The target is a thioesterase from Anaerolineales.

Target sequence: MVVNTVLPKILESTAVIRFQDCDPFGHLNNARYVDYFMNARTDQLQAHYDFNIFAVGQEIDSNWVVSKTEIAFLLPAMLMESVRIQTQLIWTTQRKLVVEGIMLDATGRQIKSVAWVEFTFVNLANGRPASHTEELMELFHAVQVSNIYENSTFDERIAQLRQVQRQKRREQAAEAKAYA

Starting minibinder sequence: TETYYYQISPRFTVEIEKPKNDDDDDDDYYYIARFEYDYDGDDDDYDDDDDGDGSILGRQALYIYFIKYFLSLLR

The predicted pose of the binder on its target:
Amino acid sequence: MVVNTVLPKILESTAVIRFQDCDPFGHLNNARYVDYFMNARTDQLQAHYDFNIFAVGQEIDSNWVVSKTEIAFLLPAMLMESVRIQTQLIWTTQRKLVVEGIMLDATGRQIKSVAWVEFTFVNLANGRPASHTEELMELFHAVQVSNIYENSTFDERIAQLRQVQRQKRREQAAEAKAYA
Amino acid sequence: TETYYYQISPRFTVEIEKPKNDDDDDDDYYYIARFEYDYDGDDDDYDDDDDGDGSILGRQALYIYFIKYFLSLLR
């Protein structure tokens, strides 16, 4: 059923930064950013792909564990701020996935954080790497965004994203001035 | 740019990097953190007498704990 429709590749949701996740200065604790990214991705997968990662684990006794995390902290997220969280699958192998997450302010002009999270598919009974099923690989190939993971290091990606955001801010400022 | 490497255990590495932030006249830095756990290593000995702490779920829990610990130390 999923392969019969065109699926969006870049997924987005919003989140509100909660009191219990902040330090005494009202900034999202650095340790909590990963939780916001993962919760957002899980919700987005269900909403856009009808994909429940917990159901997969029960059906085939396998699931994904995090094997590598790269994360950049560019601007603080604030208590009660509504942030936008964009995610996309940027790399797939028979046994691994890499997902890019970008946390933005509500206007989209400020990147707060970027993450690359690598997952390894494992058999839960024996703890060894497992291969994705044919059905899973069909989904991943349908939604993977190419030419990000292959063409840049994480550091280079951060620089690219910041440059794109600077250009976007310049264009929005010019448009707003034209209407004033 | 300052880079700090930590070998937490034979399978778990951490790298902290402080690239210079050059968006304006400020010379401030920002952080990149990298965490890697090798699930593919040759530790078959743990699998032979699995009592829980060496289980895949136990290893994942420790990985998450140490990621959060290290990230909480960044300013």

All structures and binding effects described here are computed predictions, not measurements.

## Step 1: L57K/I67M

With L57K/I67M, predicted affinity increases. Both positions lie in the binder's helix. Ile67 only grazes target Thr69, whereas the longer, flexible Met67 packs against both Thr69 and Val34. Position 57 makes no lasting target contact as either residue, and binder Asn21 loses a hydrogen bond to target Arg162. Methionine's reach is the likelier source of the gain, though it is not tested alone. This variant becomes the parent, the design on which further mutations are made.

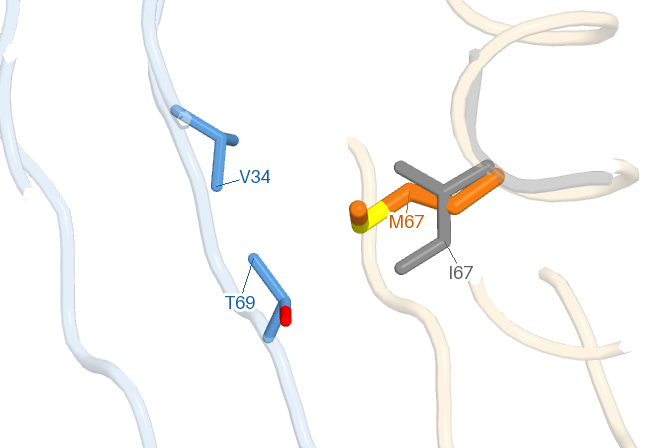
I67M beside target Val34 and Thr69, with the old side chain in gray, the new one in orange and target residues in blue. Dashes in these pictures mark polar contacts in a single prediction; the text goes by what most predictions agree on, which may be fewer bonds.

## Step 2: A33M/L74Y

A33M/L74Y is predicted to bind worse. Position 33 lies in the binder's third strand, which pairs with a target strand, and Met33 keeps alanine's backbone hydrogen bond to target Ile71 without adding contacts. In the binder's tail, Tyr74 retains the backbone hydrogen bond to target Asn30 but loses leucine's packing on Phe73. That lost nonpolar contact may explain the decline. The parent stays.

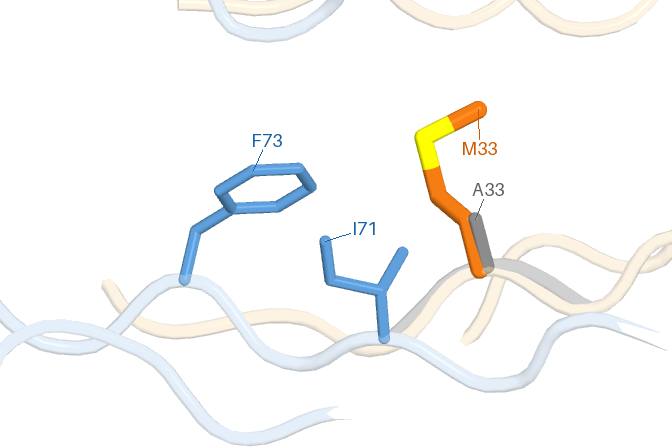
A33M near target Ile71 and Phe73.

## Step 3: E36D/D40L/S72L

Predicted affinity decreases with E36D/D40L/S72L. The binder's loop residue Asp40 forms a salt bridge with target Lys96, which uncharged Leu40 exchanges for packing on Pro129. Binder Asp36 still rests against target Lys68, and helix residue Leu72 makes firmer contact with target Ala31. The new packing apparently does not offset losing the salt bridge and a hydrogen bond from binder Gln60 to the target's Val66 backbone. The mutations are dropped.

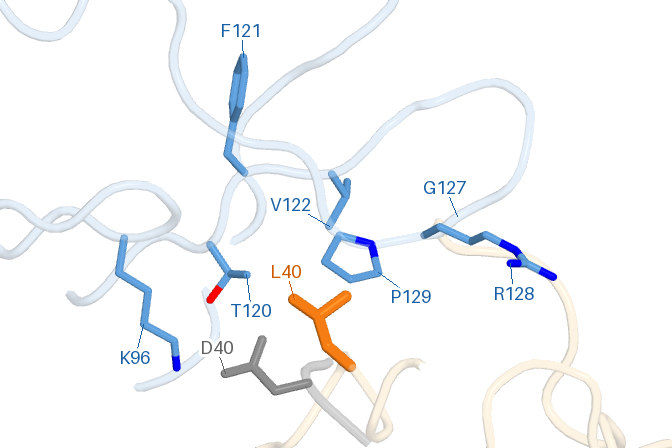
D40L with target Lys96, Pro129 and neighboring residues.

## Step 4: D24W/Y30W

D24W/Y30W is predicted to be tolerated, with no clear gain. Both are binder loop positions. Asp24 only brushes target Arg166, and Trp24 finds no stable partner. Trp30 gives up tyrosine's packing on target Leu74 and makes a backbone hydrogen bond with Phe73, perhaps an even trade. The parent is unchanged.

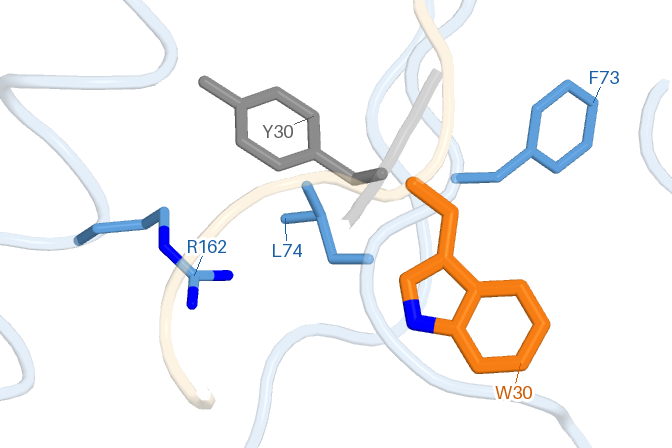
Y30W near target Phe73, Leu74 and Arg162.

## Step 5: A33S/E36Y

A33S/E36Y is predicted to be strongly damaging. In the binder's pairing strand, Ser33 still hydrogen-bonds to the target's Ile71 backbone, and Tyr36 packs on Lys68 as glutamate did. Binder Tyr31 and Ile56 gain contacts, while Gln60 loses its hydrogen bond and Leu74 its packing. These shifts do not readily explain so large a drop, although removing a negative charge beside target Lys68 could contribute. The variant is discarded.

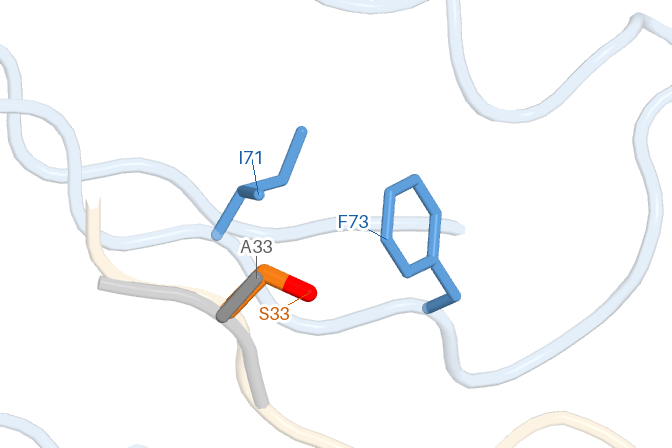
A33S near target Ile71 and Phe73.

## Step 6: Y30S/R34A

Y30S/R34A is predicted to bind far worse, and the complex cannot be modelled with confidence. In the parent, Tyr30 packs on target Leu74, while strand residue Arg34 lies against target Glu70 and forms salt bridges with it and Asp155. Serine and alanine are too short to replace those contacts, and neither complements the acidic patch. Either loss could be responsible, and the parent is kept.

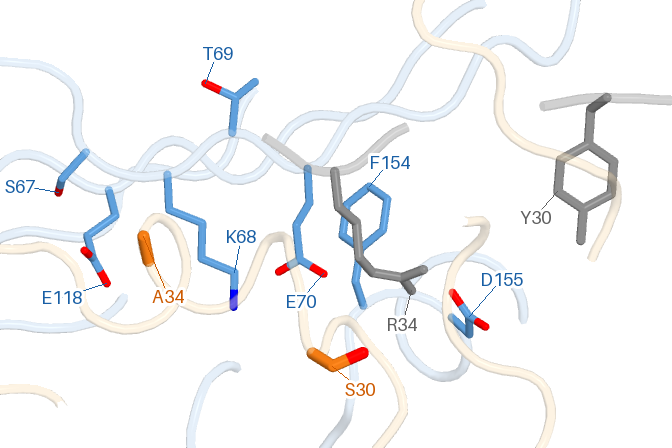
R34A/Y30S laid onto the parent's pose, with target Glu70, Asp155 and nearby residues.

## Step 7: D25E/I32L

With D25E/I32L, predicted affinity decreases sharply, leaving no reliable binding pose. The binder's loop residue Asp25 has no persistent target contact, so suspicion falls on strand residue Ile32, which packs on target Ala72 and Phe154. Leucine is equally nonpolar, but it branches farther from the backbone and favors strands less. Shape may therefore matter as much as hydrophobicity here. Neither mutation is retained.

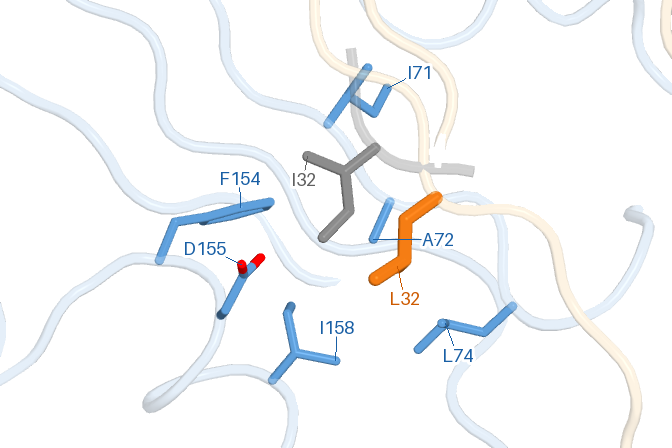
I32L among target Ala72, Phe154, Asp155 and Ile158.

## Step 8: F35W/E36D/D53S

F35W/E36D/D53S is predicted to be severely damaging, with the binder's placement uncertain. The parent's Phe35 both packs on target Thr69 and pairs with its backbone, so a bulkier tryptophan might disturb the strand pairing. Binder Glu36 rests on target Lys68, and loop residue Asp53 only skims target Ala125 and Asn126. The three effects cannot be separated, and the parent stands.

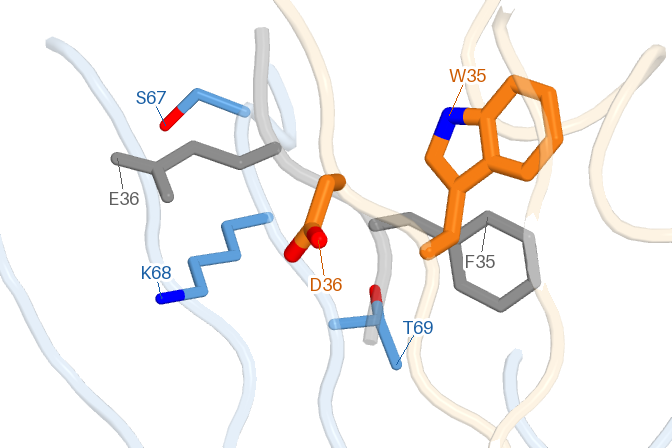
F35W/E36D beside target Ser67, Lys68 and Thr69.

## Step 9: E17N/I32K/Q60M

E17N/I32K/Q60M is predicted to bind much worse and yields no trustworthy pose. Replacing Glu17, in the binder's second strand, removes a like charge near target Asp155, which could help in principle. However, Lys32 brings a charge to the nonpolar contact with target Ala72 and Phe154. In the helix, Met60 cannot reproduce glutamine's hydrogen bond to the target's Val66 backbone. These costs plausibly dominate, and the variant is set aside.

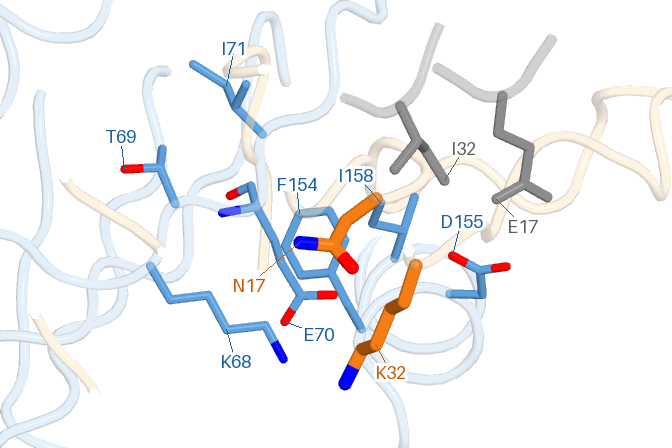
I32K/E17N laid onto the parent's pose, with target Phe154, Asp155, Ile158 and nearby strand residues.

## Step 10: Y31F/E36D/D40E

Predicted affinity is essentially unchanged by Y31F/E36D/D40E. Binder Phe31 keeps the backbone hydrogen bond to target Phe73 and adds packing there, while binder Leu74 loses its own. Asp36 still contacts target Lys68, and Glu40 preserves the salt bridge to target Lys96 while reaching Pro129. Since E36D is tolerated here, the other mutations in steps 3 and 8 are likelier causes of those declines. The parent remains.

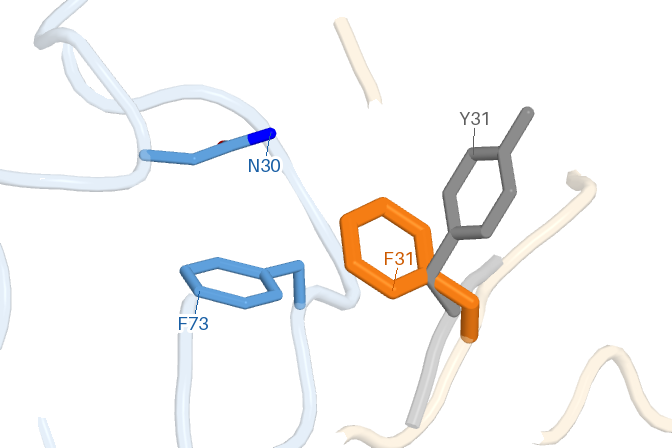
Y31F near target Asn30 and Phe73.

## Step 11: A33D/S72H

A33D/S72H causes a large decrease in predicted affinity, and no dependable pose emerges. Binder Ala33 pairs with target Ile71, and a charged aspartate, which suits strands poorly, could weaken that pairing. Histidine also adds bulk where binder Ser72 lightly touches target Ala31. Both mutations are left behind.

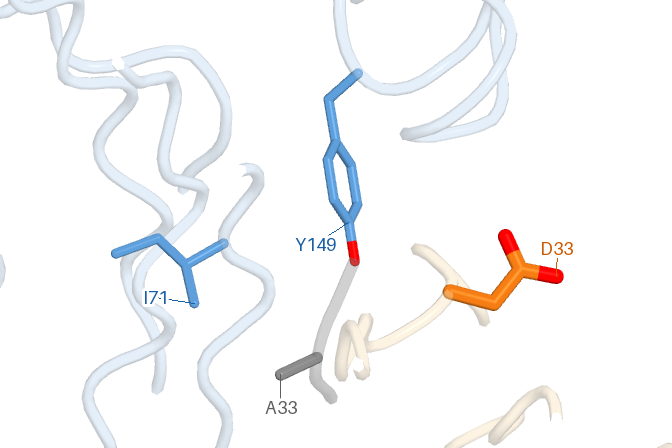
A33D laid onto the parent's pose, with target Ile71 and Tyr149.

## Step 12: Y31W/Y39W

Y31W/Y39W is predicted to be advantageous. Binder Trp31 maintains the backbone hydrogen bond with target Phe73. In the loop following the pairing strand, Trp39 keeps tyrosine's packing on target Val65 and Ser67 and extends it to Thr120 and Val122. Binder Ile56 also gains contact with target Leu124. The broader ring at 39 probably helps by covering more of the target's sheet, although its effect is not isolated. This variant is the new parent.

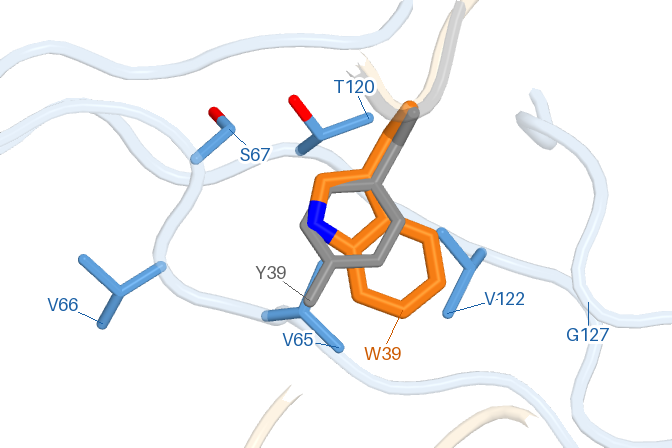
Y39W with target Val65, Ser67, Thr120 and Val122.

## Step 13: Y30W/R34Q/L71I

Y30W/R34Q/L71I is predicted to bind far worse, without a credible pose. The parent's Tyr30 packs on target Leu74, Ile158 and Arg162, but tryptophan was tolerated there in step 4. Neutral Gln34 cannot form arginine's salt bridges with target Glu70 and Asp155, echoing step 6. Isoleucine at 71 may also fit poorly where the binder's helix meets target Asn30, Ala31 and Phe73. The parent is retained.

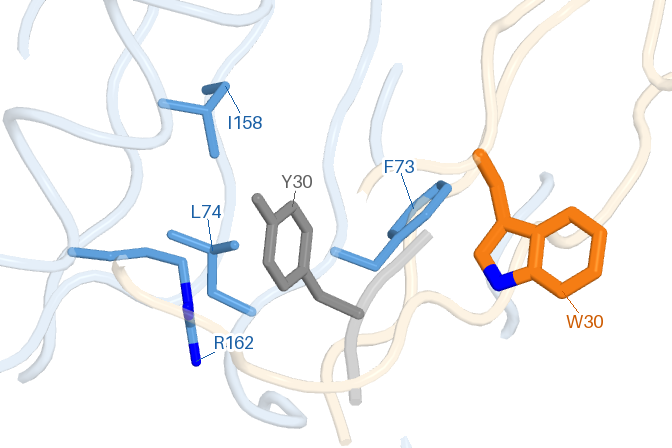
Y30W laid onto the parent's pose, with target Phe73, Leu74, Ile158 and Arg162.

## Step 14: D43P/I56V/F66Y

Predicted affinity increases with D43P/I56V/F66Y. The binder's loop residue Asp43 has no lasting contact, whereas Pro43 packs on target Arg128 and may stiffen the loop. In the helix, the smaller Val56 keeps target Leu124 and trades Gly127 for nonpolar Val122. Position 66 makes no steady contact before or after, and binder Asp22 gains a salt bridge to target Arg162. Several of these changes could contribute, and all three mutations pass into the parent.

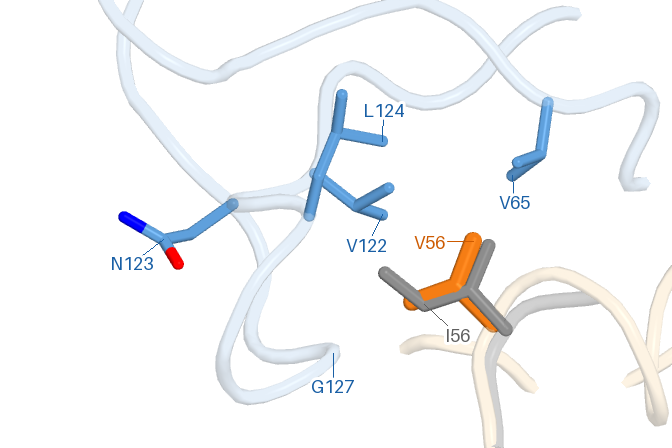
I56V with target Val122, Leu124 and Gly127.

## Step 15: N21I/G41A

N21I/G41A is predicted to be neutral. Neither binder loop position holds a steady target contact in the parent. Ile21 just grazes target Arg162, and Ala41 adds no contact. Binder Asp22 loses its salt bridge to Arg162 as Asp23 gains one to target Arg166, which may balance out. The parent is not replaced.

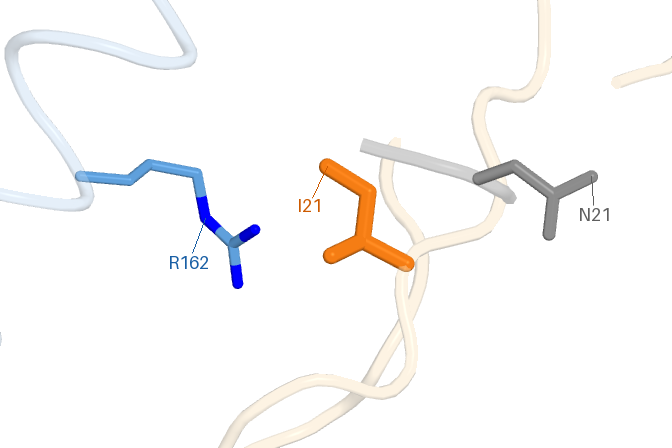
N21I near target Arg162, with the parent laid onto the variant's pose.

## Step 16: A33D/F35H

A33D/F35H is predicted to be highly damaging, and its pose is unreliable. In the parent, Ala33 and Phe35 pair with the backbones of target Ile71 and Thr69, and Phe35 also packs on Thr69. Making both more polar may destabilize the center of the pairing strand. A33D also accompanied the steep drop in step 11, which implicates it without isolating it. The variant is rejected.

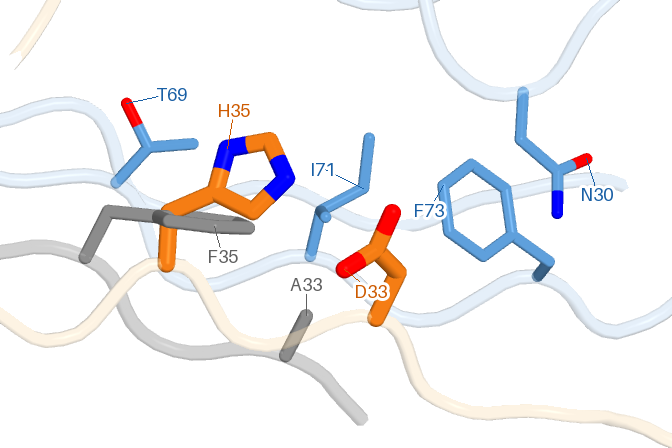
A33D/F35H with target Asn30, Thr69, Ile71 and Phe73.

## What the predictions favor

The best design comes from step 14 and carries Y31W/Y39W/D43P/I56V/L57K/F66Y/I67M. It is predicted to bind far better than the starting design, with a confidently modelled interface.

Final sequence: TETYYYQISPRFTVEIEKPKNDDDDDDDYYWIARFEYDWDGDPDDYDDDDDGDGSVKGRQALYIYYMKYFLSLLR

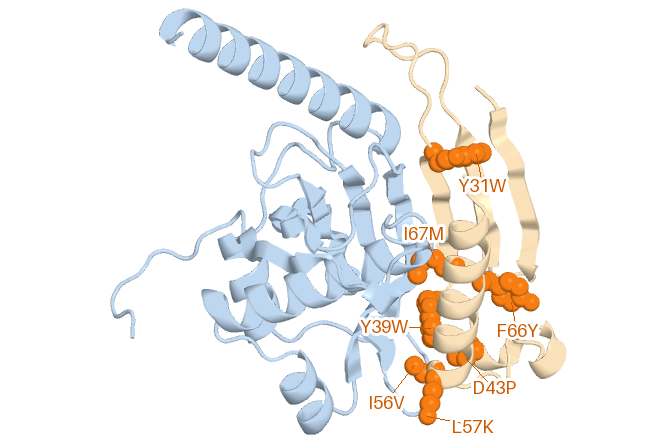
The final complex, with the target in pale blue, the binder in pale orange and mutated side chains as orange spheres.

The predictions favor a binder strand whose residues 31, 33, 35 and 37 pair with the backbones of target Phe73, Ile71, Thr69 and Ser67. Along that strand, they favor an aromatic residue at 31, isoleucine at 32 against target Ala72 and Phe154, alanine at 33 and phenylalanine at 35.

Around it, the favored packing comes from a broad ring at binder position 39, valine at 56, proline at 43, methionine at 67 and leucines at 71 and 74. Binder Gln60 and Tyr63 add hydrogen bonds to the target's strand. Charges are best matched locally: binder Arg34 faces target Glu70 and Asp155, while acidic binder residues face target Lys68 (from 36), Lys96 (from 40), Arg128 (from 42 and 44) and Arg162 (from 22).

The main changes to avoid are neutralizing binder positions 34, 36 or 40, replacing Ile32, and putting polar or bulkier side chains at 33 or 35. Each was tested only alongside other mutations, so these cautions remain inferences from the predictions.